The starting design is an antibody Fv modelled against a DUF2089 domain-containing protein from Lacticaseibacillus.

Target: MTLNPILLLDEDDQEFVRQFVLSSGSLKKLSEKYSVSYPTIRLRLDRVIRKLKAAELDQKNKFQVSIMQMIIDDKFDLALAQEIIQKYKETTND

Starting design: VH: QVQLVQSGAEVKKPGSSVKVSCKASGYTFTNHEIEWVRQAPGQGLEWMGIIDPGDDYTDYNQRFKGRVTITADESTSTAYMELSSLRSEDTAVYYCARAYDYGDNTESLWGQGTLVTVSS VL: DIVMTQTPLSLSVTPGQPASISCRSSQSLPPVFGINTLHWYLQKPGQSPQLLIYEVSNRASGVPDRFSGSGSGTDFTLKISRVEAEDVGVYYCMQRLLSPLTFGQGTKLEIK

In silico complex, binder last:
């Protein structure tokens, strides 16, 4: 099971995402609202994007590590574990 | 390879205009801003303005507003800076730059510079 | 406009000795949304500028750990713990808090 990566952001990052959406995705409106240069607001958005991508990757890795541990614990054979991992990838990529 | 490649050196007369191109490659052009910075001979760096091709946003240093126009062409991944009503003090190297990419944390990307010489 | 004032404007250093460059802004540069807006660039002879330190204290990729940045408010410092021949060039601070974005005048570092 994976969580929505937005929920893995800290409160300040989630607030930034909320404000970005409320501004209809306008970095210009945000820069005006907060009286700061457009490039600075752009950088803040890029930082959130990077965190979201990292959170998605981390969740995928944790699931794969868990399945591989079950092989080590003799609960699955390798072929079955690979099939389970592939099915999981299909559900999370949709 | 991620790079910005600028057009070649130009010699111009006072009162004319110059348009410098900046071709981006190796990254998604509309995901990053392009800034323009100039450097007069033996002098420091001076920020001229910025364009965000993905958000149709431009901003200019007020010192140049009215003479500078920054544009971008998504289909060719190329940014342009046009400076009009040239004066001898506009003789400088003009750089395009992509500001540092936080996801990469490590690089700003600068063009090689374009020398514009304004003389009679 | 935010004026950025660097001191010294020129610095001659014996290899292996430390160097320090000061950058003062005409108004405070507080973090905005956790983003510091003071950066340092190095322009080596005959080259385009390159990012050295971003957001006050973070080294750009490939920058040796002998470079460090610090400061807050209006006062910022770049330090080189042991200068090497490859460090020659002009160092600029830059603020990105308010448009127009502005650079300091530059500090030329030379080897004595």

All structures and binding effects here are computed estimates that await experimental confirmation. Numbering is sequential along each chain.

Heavy-chain CDR-H1 and CDR-H2 gather around target Tyr38, Pro39 and Arg42, while CDR-H3 reaches further along that helix to target Leu43, Arg47 and Arg50. Light-chain CDR-L1 covers a patch including target Phe16, Tyr34 and Arg44, and the CDR-L3 backbone hydrogen-bonds to target Ser37 and Thr40. Each design is made from, and compared with, the best so far: the incumbent.

## Design 1

Light-chain Pro30Thr + Thr37Phe replaces a proline with no consistent target contact and a threonine that grazes target Thr40. Our calculations indicate that the pair disfavors complex formation. No reliable pose emerges, so contacts cannot explain the loss.

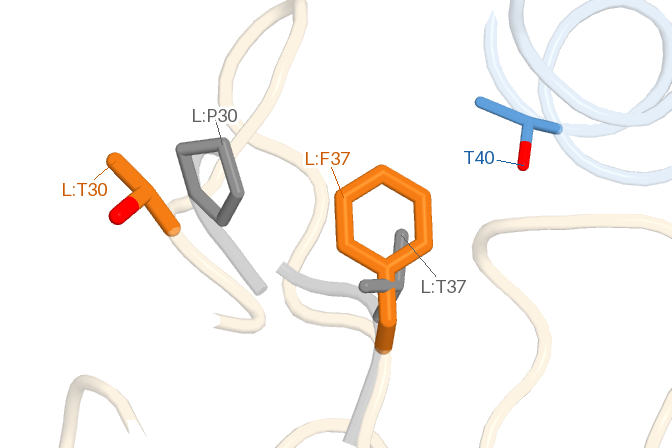
Light-chain Pro30Thr + Thr37Phe is shown with target Thr40, with old side chains gray, new ones orange and target residues blue. Only one of the repeated predictions is pictured each time, with dashes for its possible hydrogen bonds; some don't hold up in repeat predictions, and the text doesn't count them.

## Design 2

Light-chain Phe33Leu alters a CDR-L1 residue resting against target Phe16, Tyr34, Ile41 and Arg44. The variant is predicted to bind more avidly than the incumbent, and replaces it. Leucine gives up target Ile41 but keeps the other contacts, including a backbone hydrogen bond to target Arg44. A smaller hydrophobic side chain may fit here with less strain.

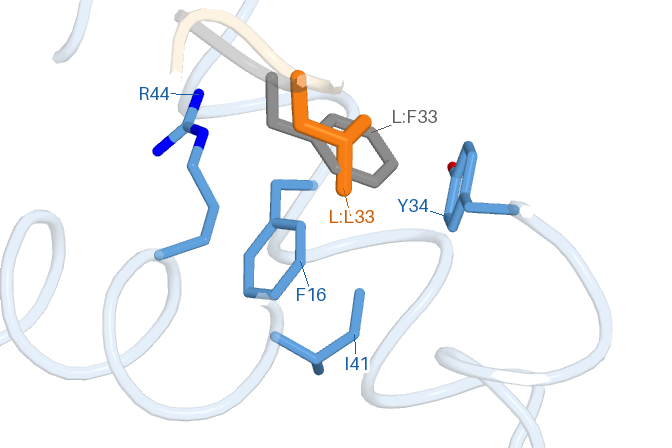
Light-chain Phe33Leu is shown with target Phe16, Tyr34, Ile41 and Arg44.

## Design 3

Light-chain Leu33Phe + Ser99Glu changes the leucine on target Phe16, Tyr34 and Arg44 and a serine brushing target Ser37. In terms of predicted binding, this is a step backward. Phenylalanine regains target Ile41 and glutamate meets target Ser37, while heavy-chain Tyr102 loses target Leu43. Design 2 suggests that phenylalanine contributes to the loss.

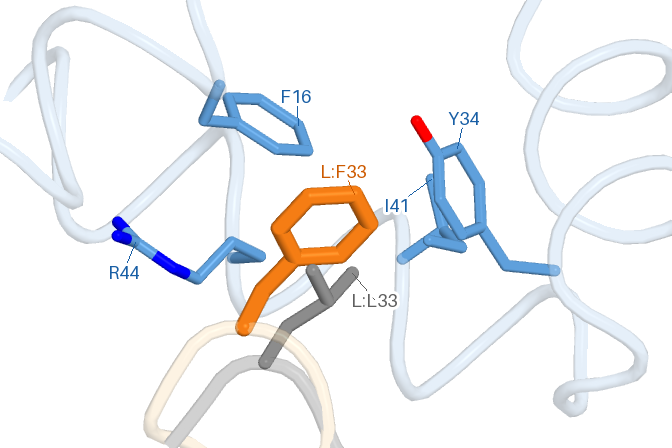
Light-chain Leu33Phe appears beside target Phe16, Tyr34, Ile41 and Arg44.

## Design 4

Heavy-chain Tyr57Asp + light-chain Glu55Asp replaces a ring lying against target Lys28 and Tyr38 and shortens a glutamate that skims target Leu43. For this binder, the pair is expected to hinder binding severely. There is no dependable pose to inspect, so lost aromatic packing is only a possible cause.

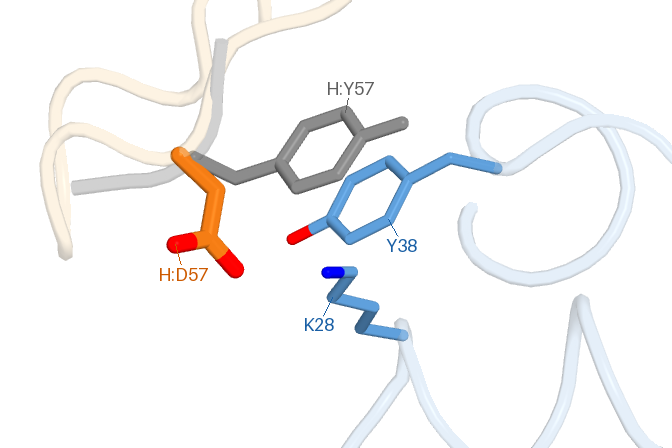
Heavy-chain Tyr57Asp is overlaid on the earlier pose beside target Lys28 and Tyr38.

## Design 5

Heavy-chain Gly103Tyr + light-chain Leu33Phe enlarges a glycine just reaching target Arg50 and the leucine on target Phe16, Tyr34 and Arg44. Engineered into the incumbent, these mutations greatly loosen predicted binding. Tyrosine lies against target Arg47 and Arg50 and phenylalanine adds target Ile41, but heavy-chain Tyr102 again loses target Leu43. Replacing a flexible glycine may distort CDR-H3, compounding the cost of phenylalanine.

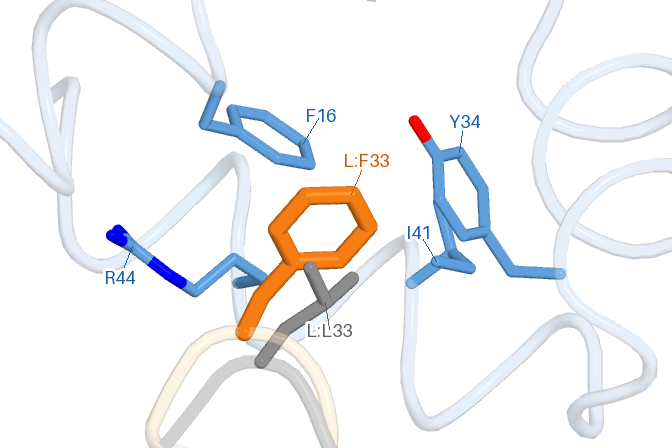
Light-chain Leu33Phe is drawn with target Phe16, Tyr34, Ile41 and Arg44.

## Design 6

Heavy-chain Glu33Leu + Tyr100Ile changes a glutamate against target Tyr38, Pro39 and Arg42 and a tyrosine against target Leu43. Looking at this pair, the computed verdict is favorable, and both mutations carry forward. The new residues keep those partners, while heavy-chain Tyr102 gains target Asp46 and light-chain Leu101 gains target Pro39. The surfaces may settle together more closely, though this design alone cannot say which mutation is responsible.

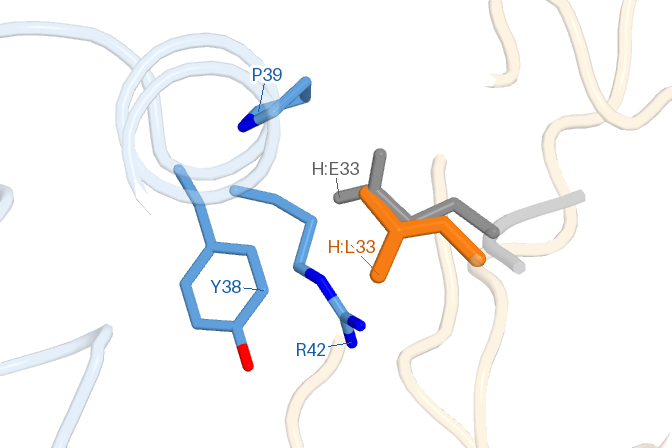
Heavy-chain Glu33Leu is shown with target Tyr38, Pro39 and Arg42.

## Design 7

Heavy-chain Asp52Tyr replaces a CDR-H2 aspartate that touches and hydrogen-bonds to target Tyr38. Our calculations indicate that it disfavors complex formation. Tyrosine hydrogen-bonds to target Arg42 instead, and heavy-chain Asn31 loses its backbone bond to that arginine. The salt bridge from light-chain Glu55 to target Arg47 also disappears, suggesting that the bulky ring shifts the interface.

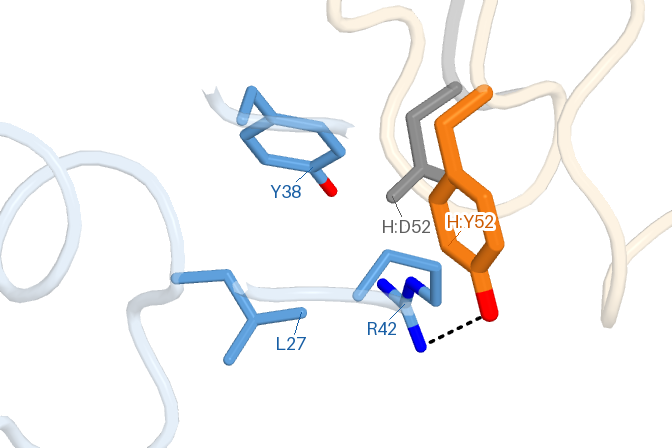
Heavy-chain Asp52Tyr appears beside target Leu27, Tyr38 and Arg42.

## Design 8

Heavy-chain Leu33Glu restores glutamate where leucine contacts target Tyr38, Pro39 and Arg42. The variant is predicted to bind about as well as the incumbent, which stays. Glutamate keeps the same partners; heavy-chain Tyr102 gains target Arg50, while light-chain Glu55 loses its salt bridge. Since either residue serves here, the gain in design 6 probably comes mainly from heavy-chain Tyr100Ile.

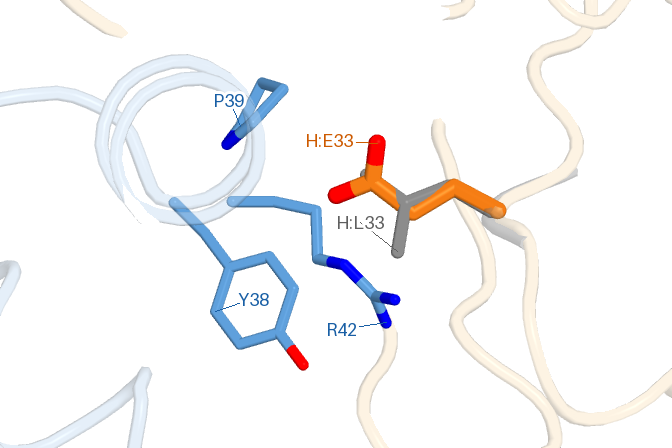
Heavy-chain Leu33Glu is drawn with target Tyr38, Pro39 and Arg42.

## Design 9

Light-chain Ile35Tyr changes a CDR-L1 residue nestled against target Thr40, Arg44 and Arg47. In terms of predicted binding, it is a large step backward. Tyrosine keeps both arginines but loses target Thr40. Heavy-chain Ile100 and Tyr102 lose target Leu43 and Asp46, respectively, and heavy-chain Asp101 approaches the like-charged target Asp46. The ring seems too large, unsettling neighboring CDR-H3.

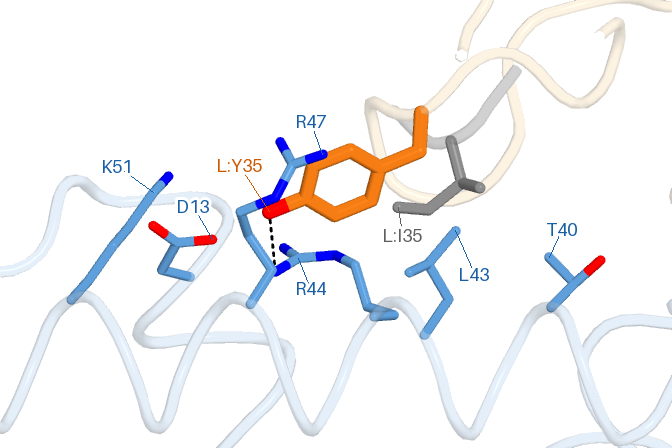
Light-chain Ile35Tyr is shown with target residues including Thr40, Leu43, Arg44 and Arg47.

## Design 10

Heavy-chain Tyr57Met + light-chain Glu55Gln replaces the ring on target Lys28 and Tyr38 and the glutamate now salt-bridged to target Arg47. For this binder, the pair is expected to hinder binding sharply. The pose is too uncertain to interpret. Losing the ring, the charge or both could be responsible.

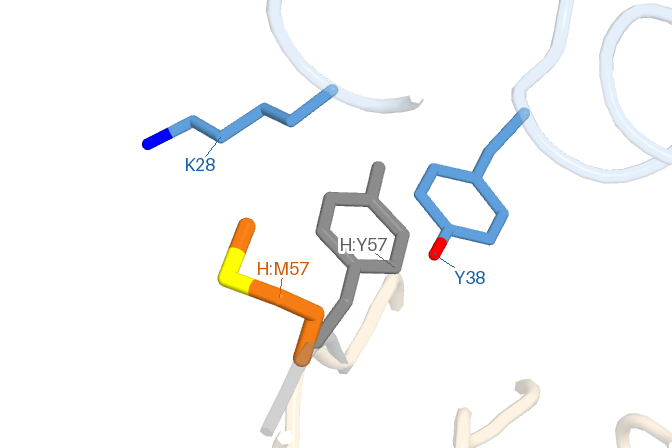
Heavy-chain Tyr57Met is overlaid on the earlier pose beside target Lys28 and Tyr38.

## Design 11

Heavy-chain Asp52Asn neutralizes the residue hydrogen-bonded to target Tyr38. Engineered into the incumbent, the mutation roughly preserves predicted binding, and is not adopted. Asparagine maintains both the bond and the packing. Taken with design 7, this suggests that size and hydrogen bonding matter more here than charge.

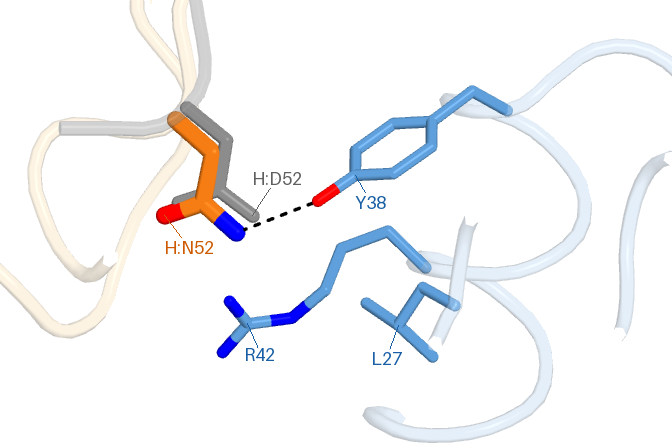
Heavy-chain Asp52Asn appears beside target Leu27, Tyr38 and Arg42.

## Design 12

Light-chain Leu33Asp puts a carboxylate where leucine meets target Phe16, Tyr34 and Arg44. Looking at this mutation, the computed verdict is strongly unfavorable. Aspartate forms a salt bridge with target Arg44, but loses target Phe16 and sits near target Asp12. Repulsion and lost hydrophobic packing probably outweigh the new ion pair.

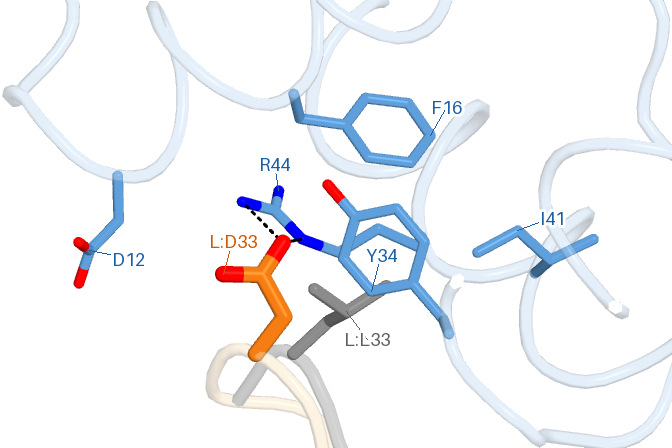
Light-chain Leu33Asp is drawn with target Asp12, Phe16, Tyr34, Ile41 and Arg44.

## Design 13

Light-chain Leu33Tyr replaces the same leucine on target Phe16, Tyr34 and Arg44. Our calculations indicate that it disfavors complex formation. Tyrosine adds a hydrogen bond to target Tyr34 and a backbone bond to target Arg47, yet loses target Phe16. As with phenylalanine, a ring appears to fit this patch less well than leucine.

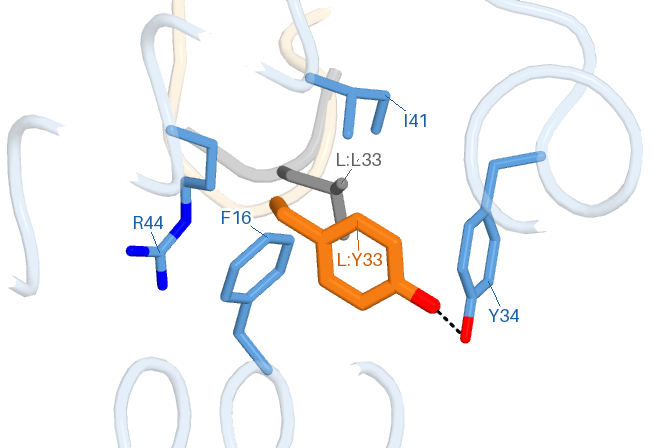
Light-chain Leu33Tyr is shown with target Phe16, Tyr34, Ile41 and Arg44.

## Design 14

Heavy-chain Tyr57Gln + Tyr102Phe changes one tyrosine on target Lys28 and Tyr38 and another on target Leu43, Asp46 and Arg47. The variant is predicted to bind less avidly than the incumbent. Glutamine retains only target Tyr38, phenylalanine retains only target Leu43, and heavy-chain Asp55 loses its hydrogen bond to target Tyr38. Thinner packing at either site could explain the decline.

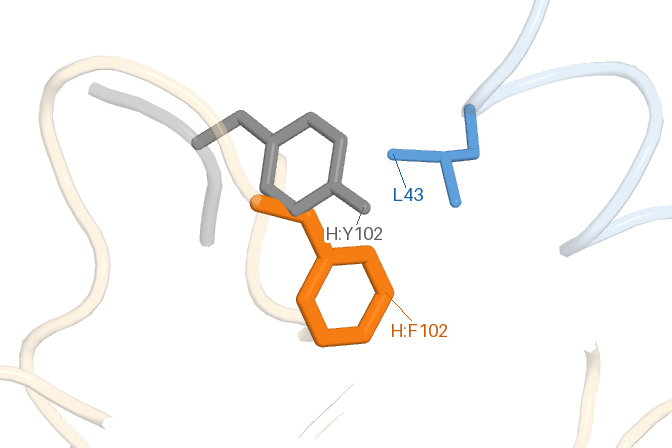
Heavy-chain Tyr102Phe appears beside target Leu43, with the old binder overlaid on the new pose.

## Design 15

Heavy-chain Asp101Ser + light-chain Arg96Ser replaces an aspartate without a lasting target contact and an arginine whose backbone hydrogen-bonds to target Ser37 and Thr40. In terms of predicted binding, this is an improvement, and it becomes the incumbent. Light-chain Ser96 keeps those bonds and adds another to target Thr40. Heavy-chain Ser101 brushes target Leu43 and Asp46, while heavy-chain Tyr102 gains a hydrogen bond to target Arg47 and contact with target Arg50. The new bonds and the removal of negative charge near target Asp46 may both help, but neither mutation is tested alone.

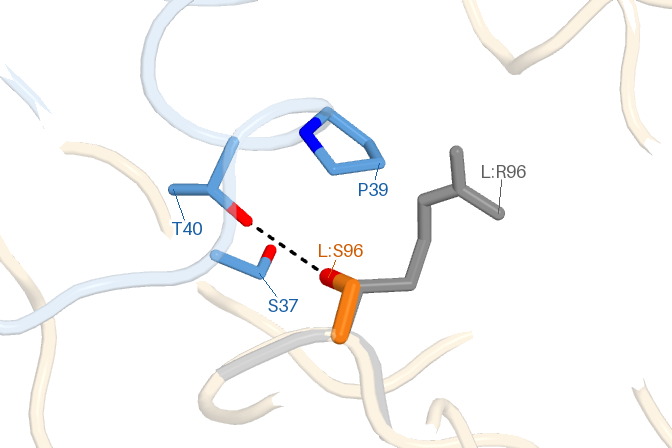
Light-chain Arg96Ser is drawn with target Ser37, Pro39 and Thr40.

## Design 16

Light-chain Ile35Tyr now replaces an isoleucine contacting target Thr40, Leu43, Arg44 and Arg47. For this binder, the mutation is expected to hinder binding greatly. Tyrosine hydrogen-bonds to target Arg47 and the backbone of target Leu43, but again loses target Thr40 and disrupts CDR-H3 packing. Light-chain Leu33 also loses its backbone bond to target Arg44. With heavy-chain Asp101 gone, poor fit explains this result and design 9 better than charge repulsion does.

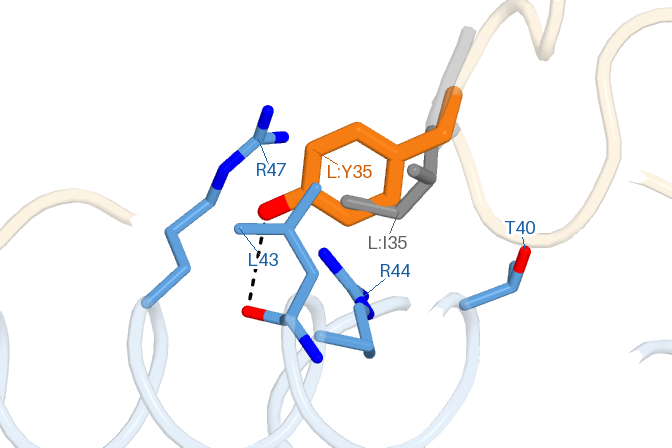
Light-chain Ile35Tyr is shown with target Thr40, Leu43, Arg44 and Arg47.

## What the target wants

Design 15 is the overall best, predicted to bind far better than the start. It carries heavy-chain Glu33Leu + Tyr100Ile + Asp101Ser and light-chain Phe33Leu + Arg96Ser.

Final design: VH: QVQLVQSGAEVKKPGSSVKVSCKASGYTFTNHLIEWVRQAPGQGLEWMGIIDPGDDYTDYNQRFKGRVTITADESTSTAYMELSSLRSEDTAVYYCARAISYGDNTESLWGQGTLVTVSS VL: DIVMTQTPLSLSVTPGQPASISCRSSQSLPPVLGINTLHWYLQKPGQSPQLLIYEVSNRASGVPDRFSGSGSGTDFTLKISRVEAEDVGVYYCMQSLLSPLTFGQGTKLEIK

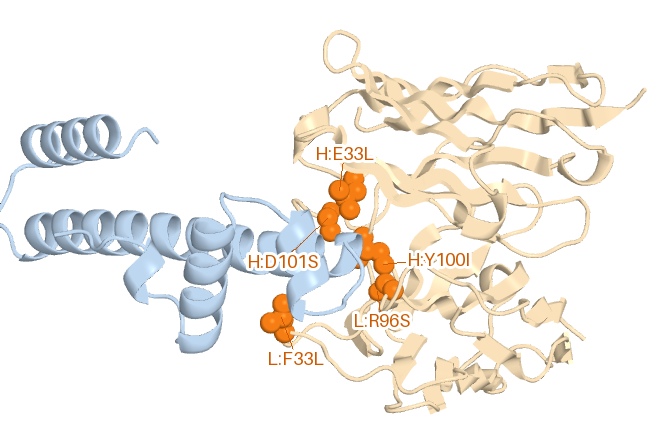
The final complex shows the target in pale blue and the binder in pale orange, with side chains that differ from the start as orange spheres.

The predictions favor branched aliphatic side chains at the main packing sites: light-chain Leu33 on target Phe16 and Tyr34, light-chain Ile35 on target Thr40 and Arg44, and heavy-chain Ile100 on target Leu43. Heavy-chain position 52 suits a small hydrogen-bonding residue, aspartate or asparagine, beside target Tyr38, while heavy-chain position 33 accepts leucine or glutamate. Serines at heavy-chain 101 and light-chain 96 are favored as a pair.

They also favor keeping heavy-chain Tyr57 against target Lys28 and Tyr38, and heavy-chain Tyr102 and light-chain Glu55 against target Arg47, although that evidence comes only from paired mutations. They disfavor aromatic rings or aspartate at light-chain 33, and tyrosine at light-chain 35 or heavy-chain 52. At these positions, a new hydrogen bond or salt bridge does not appear to compensate for a poorer fit.